Variants of a nanobody designed against Spore-associated protein A from Streptosporangium

Target sequence: MKLRRMAAAGLITTATLAGGMVTAGPASAASYNGSCGSGYSVSHSVSSTTGTVFVTYNSSNGYNCAVAIANRRYSTAVQMSVWIRLSSNHQKYKSEDGKFHSYAGPVFLYGKNSCIDYRGMIAGAGAGANKVACG

Starting nanobody, numbered sequentially rather than by an antibody scheme: QVQLVESGGGLVQAEGSLRLSCLVSGDISSGYTLGWYRQAPGKQREFVARITSSGYTDYADSVRGRFTISKDNSKKTLYLQMGSLQPEDTAVYYCRLRSYNDYWGQGTQVTVSS

Here is the predicted structure of the unmutated complex.
Amino acid sequence: MKLRRMAAAGLITTATLAGGMVTAGPASAASYNGSCGSGYSVSHSVSSTTGTVFVTYNSSNGYNCAVAIANRRYSTAVQMSVWIRLSSNHQKYKSEDGKFHSYAGPVFLYGKNSCIDYRGMIAGAGAGANKVACG
Amino acid sequence: QVQLVESGGGLVQAEGSLRLSCLVSGDISSGYTLGWYRQAPGKQREFVARITSSGYTDYADSVRGRFTISKDNSKKTLYLQMGSLQPEDTAVYYCRLRSYNDYWGQGTQVTVSS
């Protein structure tokens, strides 16, 4: 688990085991990290061998947000991307692409009452889905 | 209408430190990323560091371990603490807010003398 800390240093004496938040299969499947901000809740996710793409939704404003999060922090930046688009109009899209250590995005797209498509790529592997989050 | 104003740049000797600030004014959404980018003469603008609204950080390889990004939500201010500065860190440093829209500041000059 991230941000523990601290004192690497320190210390975890402590948190011994498992009872954690998100499961891991091989040990380090990514958890949603809150990067879309307050008011957004995870509605969809899909994993690749290198990370997980999360879609969150804010019902107060009708926006979807996507973020691609690596299973681990890379010591050297690697190519990562995330995009989201309206299923009904592929010209309505948002994306981020670049070299990063841990995540790409967040990206935001208005989509109340609309289906979206999304995809994330991290270090050559990717995952996505179409026609989701339709409400 | 969001405006970003950087400050804190200047001239500093190698191995020195500076702290940059970026004041964010206007209404911003609850979901965002704030970041620092820099551009040296004759080069493309490059990523330095970023922090999400929830506090999750990321750094370019060239500055990791030397620079620290942080924010103060009550002051609506983004910071970059720069340590162990080298002449290669000389650049104009820009604040960026990315959310529903993409906003940039006008930049602040950092010059590191050898």
């Amino acid at each position: 688990m991230k941000l523990r800390r601290m004192a690497a240093a320190g210390l975890i004496t402590t948190a011994t085991l498992a009872g954690g938040m998100v499961t891991a299969g091989p040990a380090s499947a990514a958890s949603y990290n809150g990067s879309c901000g307050s008011g957004y809740s995870v509605s969809h996710s899909v994993s690749s061998t290198t990370g997980t793409v999360f879609v969150t939704y804010n019902s107060s404003n009708g926006y979807n947000c996507a973020v691609a999060i690596a299973n681990r922090r890379y010591s050297t930046a690697v190519q990562m991307s995330v995009w989201i688009r309206l299923s009904s109009n592929h010209q309505k899209y948002k994306s981020e692409d670049g070299k990063f250590h841990s995540y790409a995005g967040p990206v935001f797209l208005y989509g109340k009452n609309s289906c979206i498509d999304y995809r994330g790529m991290i270090a050559g592997a990717g995952a996505g889905a179409n026609k989701v989050a339709c409400g | 209408q969001v405006q970003l104003v950087e400050s804190g740049g200047g001239l500093v000797q190698a191995e020195g430190s500076l702290r940059l600030s970026c004041l964010v004014s206007g209404d911003i959404s609850s979901g965002y990323t704030l970041g620092w980018y820099r551009q040296a003469p004759g080069k493309q603008r490059e990523f330095v560091a970023r922090i999400t609204s929830s506090g999750y950080t990321d750094y370019a390889d060239s500055v990791r371990g030397r620079f620290t990004i942080s924010k103060d939500n009550s002051k609506k201010t983004l910071y970059l603490q720069m340590g162990s500065l080298q002449p290669e860190d000389t650049a104009v440093y820009y604040c960026r807010l990315r959310s529903y829209n993409d906003y940039w500041g006008q930049g602040t000059q950092v010059t590191v003398s050898s």

All structures and effects described here are computed predictions, and real binding may differ.

1. The first replacement, Y to I at position 56 in CDR2, boosts predicted affinity for the target. Y56 lies against the target's N33, S102 and Y103. I56 keeps N33 and Y103, trades S102 for S35, and adds a hydrogen bond from its backbone to Y103. A compact, branched side chain probably lets the loop settle closer to that aromatic ring. This variant becomes the parent.

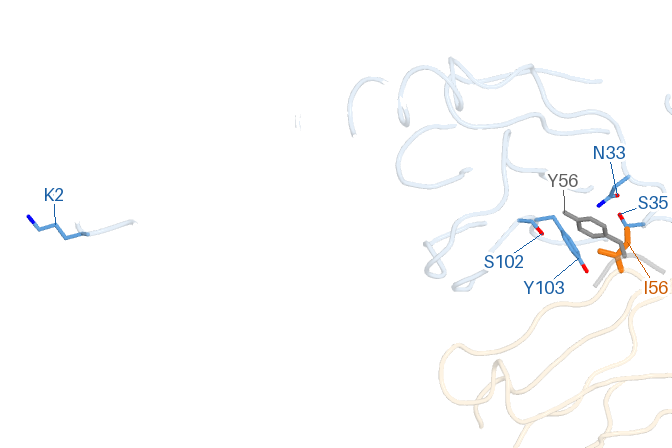
Y to I at position 56, with the old side chain gray, the new one orange, and target residues including N33, S35, S102 and Y103 blue. Dashes in these pictures mark polar contacts in a single prediction; a bond that most other predictions lack is treated as absent in the text.

2. With I to D at position 56 and R to N at position 98 introduced, modelled affinity falls. D56 stays against the target's Y103 and hydrogen bonds to N33, but loses S35. In CDR3, R98 forms a salt bridge with the target's E96, which the short, neutral N98 only grazes. Elsewhere, the binder's S30 gains a hydrogen bond and its S54 loses one. Either replacement could be responsible, and the parent stays.

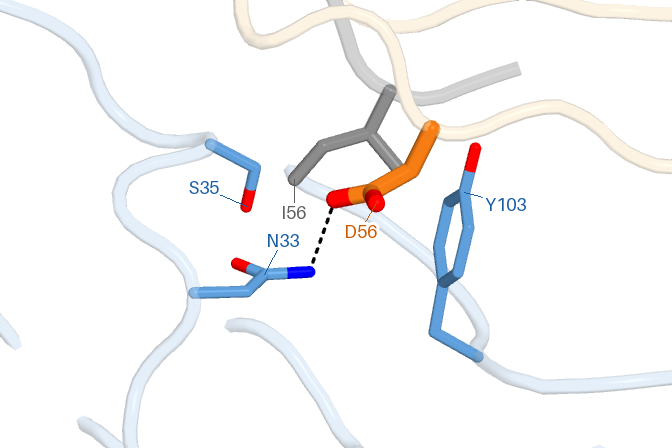
I to D at position 56, beside target N33, S35 and Y103.

3. For S to Y at position 30 with G to I at position 31, the predicted verdict on binding is much worse. The model finds no convincing placement for this variant. In the parent's CDR1, S30 hydrogen bonds to the backbone of target S38, and G31 just brushes C36, G37 and F108. Two large side chains may crowd this edge of the site, though their effects cannot be separated.

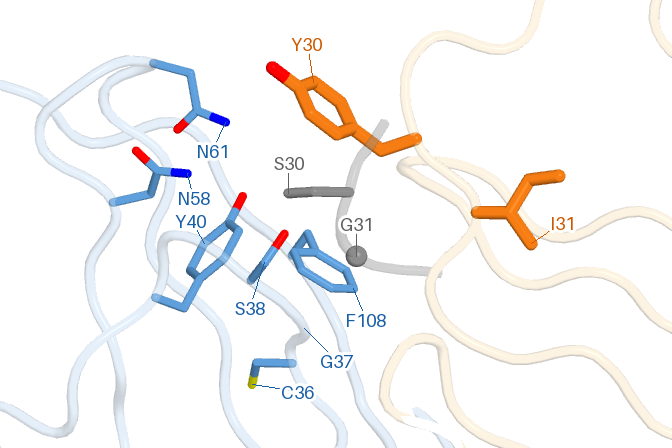
S to Y at position 30 and G to I at position 31, near target C36, G37, S38 and F108.

4. Comparing R to F at position 98 with the parent, the advantage in predicted binding goes to the parent. F98 rests against the target's E96 and V107 but cannot form a salt bridge. The binder's R96 pairs with E96 instead and its D61 meets target H101, while its R50 loses a hydrogen bond to G105 and I56 leaves S35. An aromatic ring seems a poor substitute for a positive charge beside this carboxylate.

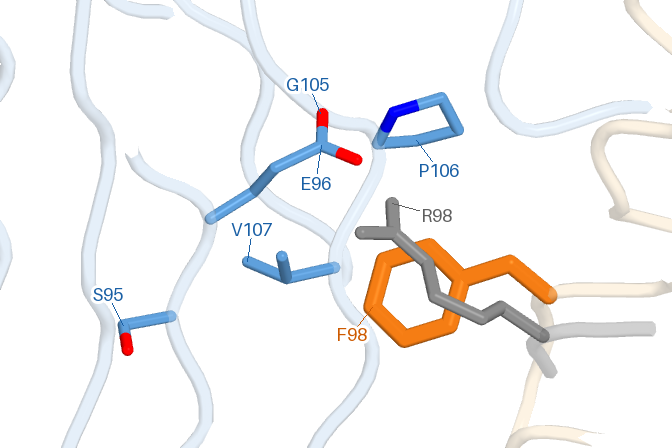
R to F at position 98, beside target S95, E96 and V107.

5. Should S replace I at position 56, recognition of the target is expected to deteriorate sharply. No reliable complex emerges. Serine is small and polar, so it presumably cannot supply the nonpolar surface that I56 presents to the target's N33, S35 and Y103. Because this replacement comes alone, it shows how sensitive the position is.

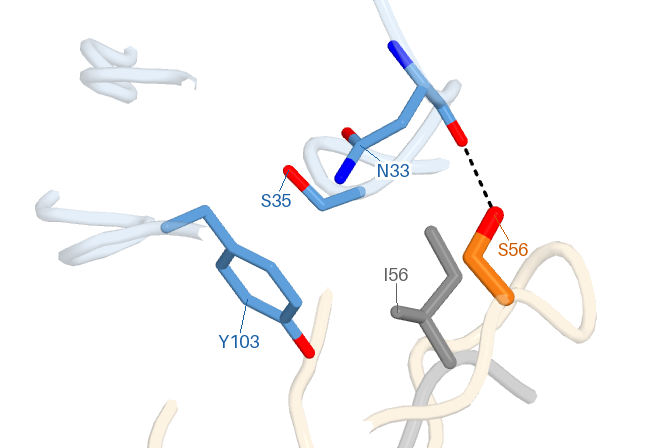
I to S at position 56, near target N33, S35 and Y103.

6. Together, T to Q at position 33 and Y to L at position 100 greatly boost predicted affinity. In CDR1, T33 hardly reaches the target's G105 and P106, whereas the longer Q33 hydrogen bonds to E96 and the G105 backbone and lies against P106. In CDR3, L100 gives up tyrosine's hydrogen bonds to target Y40 and N61, but keeps the packing with Y63 and F108 and the backbone bond to K94. The binder's D58 and R64 gain hydrogen bonds to target H101, and R64 to the S75 backbone, while R50 loses its bond to G105. Neither replacement can take the credit alone, and both pass into the new parent.

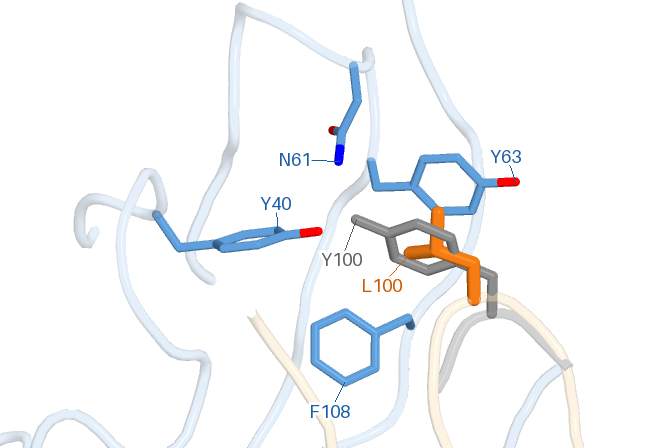
Y to L at position 100, among target Y40, N61, Y63 and F108.

7. Once N replaces L at position 100, computed affinity falls steeply. N100 keeps the backbone bond to the target's K94 and the contact with Y63, but loses F108. Farther off, the binder's D58 comes away from target F100, and its D61 from A77. Asparagine is close to leucine in size, so the likely problem is a polar amide where the aromatic rings favor a hydrophobic partner. L100 stays.

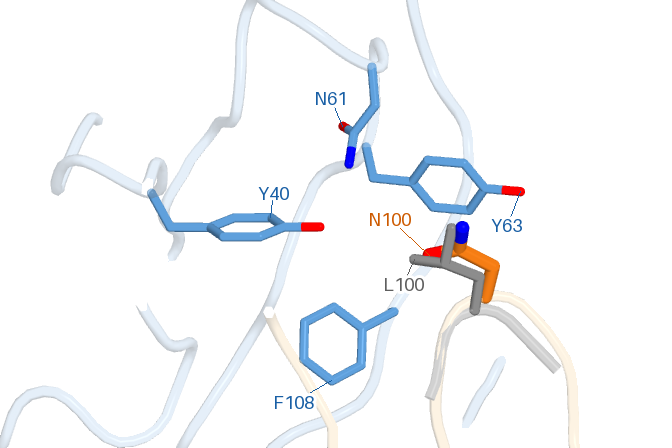
L to N at position 100, among target Y40, N61, Y63 and F108.

8. For S to H at position 30 with S to I at position 99, the modelled verdict is far poorer binding. The variant cannot be placed on the target with confidence. The parent's S30 hydrogen bonds to both the backbone and side chain of target S38, while S99 in CDR3 only skims K94 and F108. Lost hydrogen bonds or added bulk at either position could account for this.

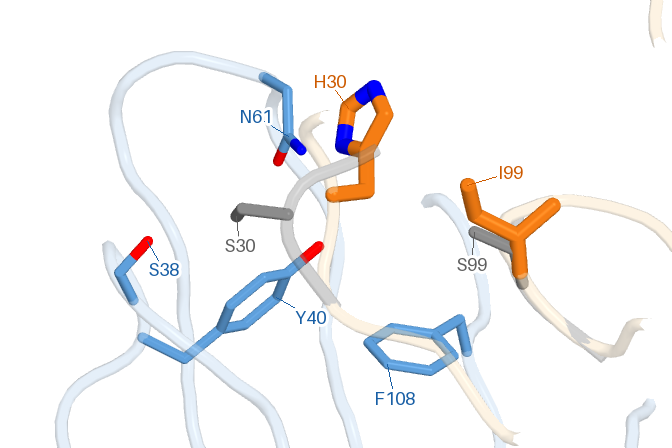
S to H at position 30 and S to I at position 99, laid onto the parent's pose near target S38, Y40, N61 and F108.

9. Setting S to A at position 54 and Y to M at position 59 against the parent, predicted binding favors the variant. Both positions lie in CDR2. A54 loses serine's hydrogen bond to the backbone of target G34 and keeps only a glancing contact. M59 makes the same backbone hydrogen bond to target H101 as Y59. These contacts do not explain the gain, although they suggest the bond to G34 is dispensable. Both replacements are carried forward.

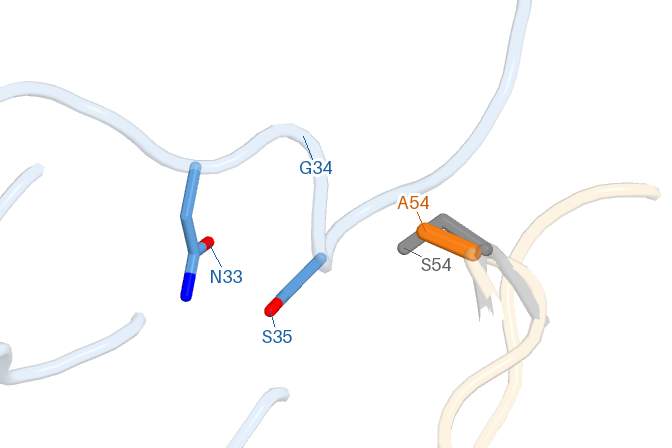
S to A at position 54, beside target N33, G34 and S35.

10. If Y to M at position 32 and L to R at position 100 are made, recognition is predicted to deteriorate badly. The model gives no dependable pose. Y32 in CDR1 has only marginal contact with the target's S35, P106 and F108, though it may support its own loop. R100 would bring a charge to the target's Y63 and F108, close to K94. That fits the poor showing of asparagine here, but M32 may also contribute.

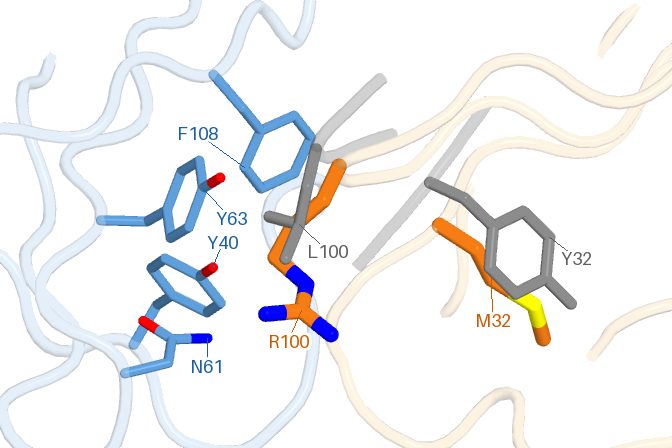
L to R at position 100 and Y to M at position 32, near target Y40, N61, Y63 and F108.

11. Replacing Q with K at position 33 severely compromises predicted affinity. Yet K33 turns glutamine's hydrogen bond with target E96 into a salt bridge, keeps the bond to the G105 backbone, and lies against G105 and P106. The contacts alone do not account for the loss. One possibility is excess positive charge, since the binder's R50 and R98 already pair with E96. Q33 stays.

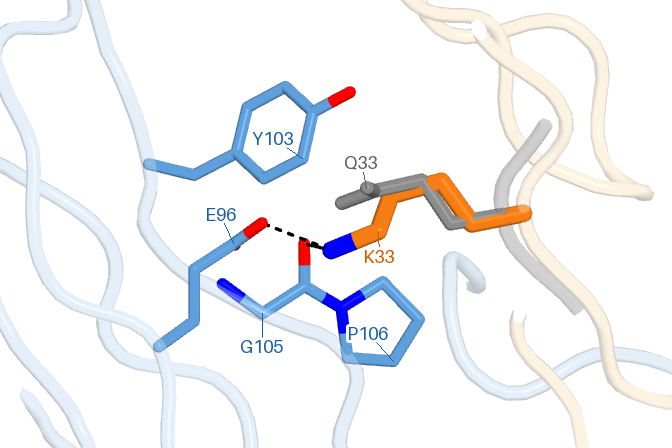
Q to K at position 33, beside target E96, Y103, G105 and P106.

12. With S to D at position 30 and R to M at position 50 in place, expected affinity drops sharply. No credible complex is found. In the parent's CDR2, R50 forms a salt bridge with target E96, lies against F100 and Y103, and hydrogen bonds to the backbone and side chain of Y103. Methionine could mimic the packing but hardly the polar interactions. D30 also adds a charge beside target S38, so the blame cannot be assigned.

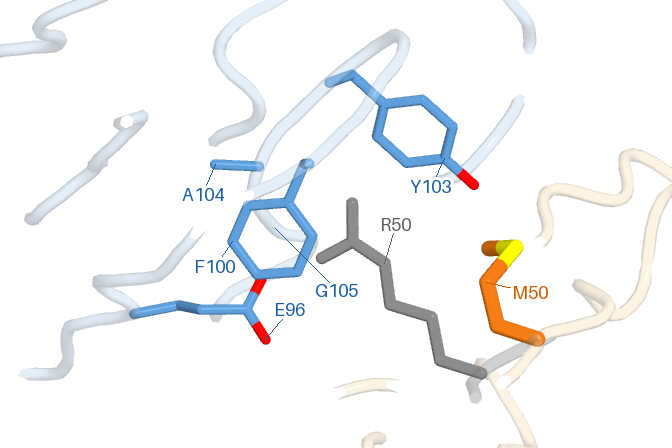
R to M at position 50, near target E96, F100, Y103 and G105.

13. For R to Q at position 50 with I to T at position 56, the computed verdict on binding is much worse. Again the placement is uncertain. Glutamine can hydrogen bond but lacks the charge to pair with target E96. Threonine keeps isoleucine's branching while offering less nonpolar surface to target N33 and Y103. Both changes plausibly loosen the hold on Y103.

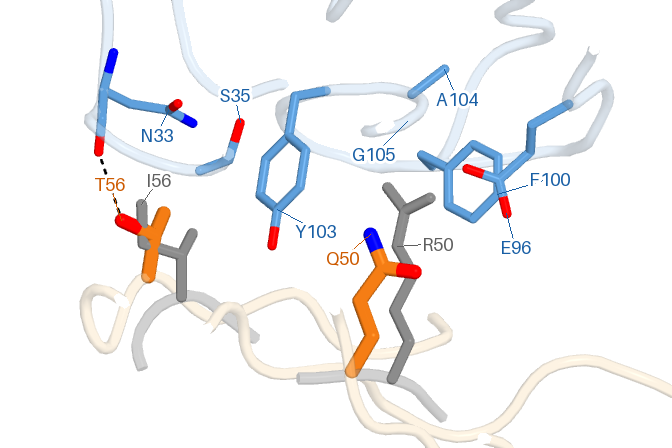
R to Q at position 50 and I to T at position 56, near target N33, S35, E96, F100 and Y103.

14. Between R to N at position 98 and the parent, the predicted advantage lies with the parent. The salt bridge to target E96 and the hydrogen bond to the S95 backbone both disappear, leaving N98 in faint contact with P106 and F108. This isolates one replacement from variant 2, albeit in a later parent. Together with the phenylalanine result, it suggests that arginine's reach and charge matter here.

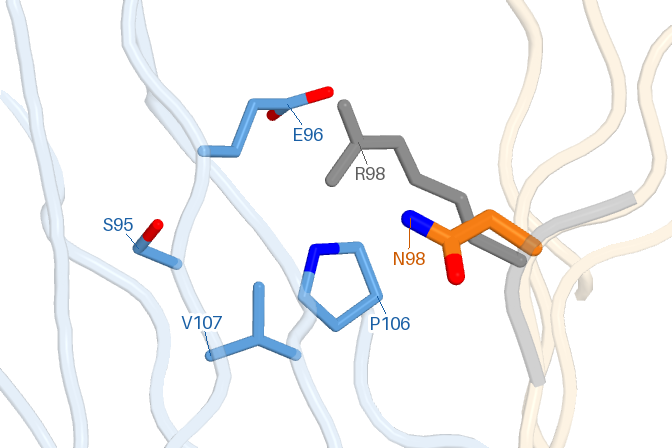
R to N at position 98, beside target S95, E96, P106 and V107.

15. Should G to L at position 31 and M to S at position 59 be made, modelled recognition will deteriorate greatly. The variant has no trustworthy pose. Leucine may not fit where G31 approaches the target's C36, G37 and F108, or the loop may need glycine's flexibility. M59 bonds to target H101 through its backbone, which serine could also do, so position 31 is the likelier, though unproven, cause. The parent is retained.

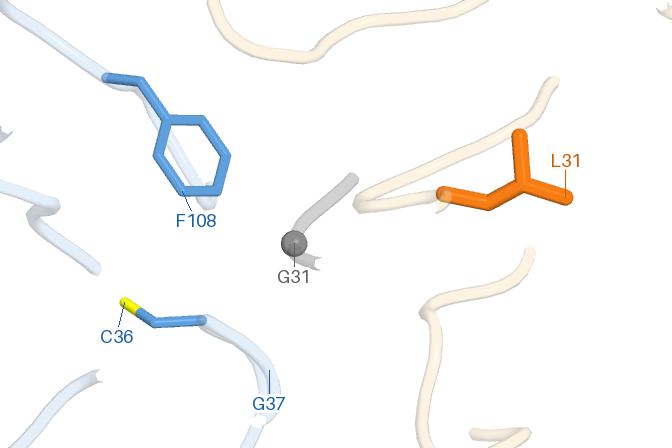
G to L at position 31, laid onto the parent's pose near target C36, G37 and F108.

The best design overall is variant 9, which carries Q33, A54, I56, M59 and L100. It is predicted to bind far better than the starting nanobody, with a confidently modelled interface.

Final sequence: QVQLVESGGGLVQAEGSLRLSCLVSGDISSGYQLGWYRQAPGKQREFVARITSAGITDMADSVRGRFTISKDNSKKTLYLQMGSLQPEDTAVYYCRLRSLNDYWGQGTQVTVSS

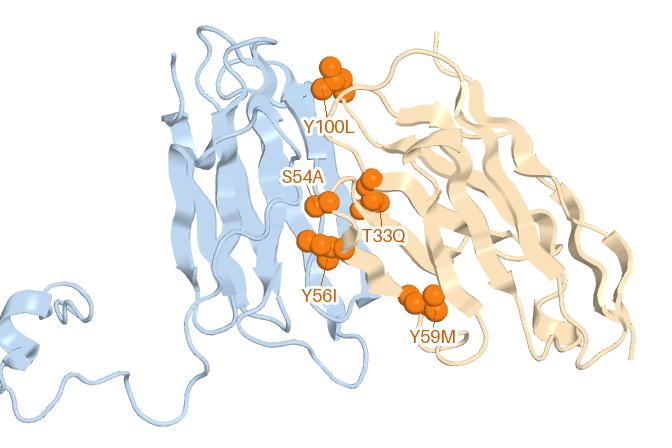
The final complex, with the target pale blue, the binder pale orange, and side chains that differ from the start as orange spheres.

The predictions favor a binder that surrounds the target's E96 with arginines at positions 50 and 98 and a neutral glutamine at 33. They favor hydrophobic side chains at the aromatic patches: isoleucine at 56 against target Y103, and leucine at 100 against Y63 and F108. The binder's F47, T52, D58, D61, R64 and the backbone of M59 complete the hold on target F100, H101 and Y103, although those five side chains are never varied. Small residues look safest at binder positions 30 and 31, on the evidence of paired replacements only. The predictions argue against losing either arginine, putting lysine at 33, or placing small polar or charged side chains at 56 or 100.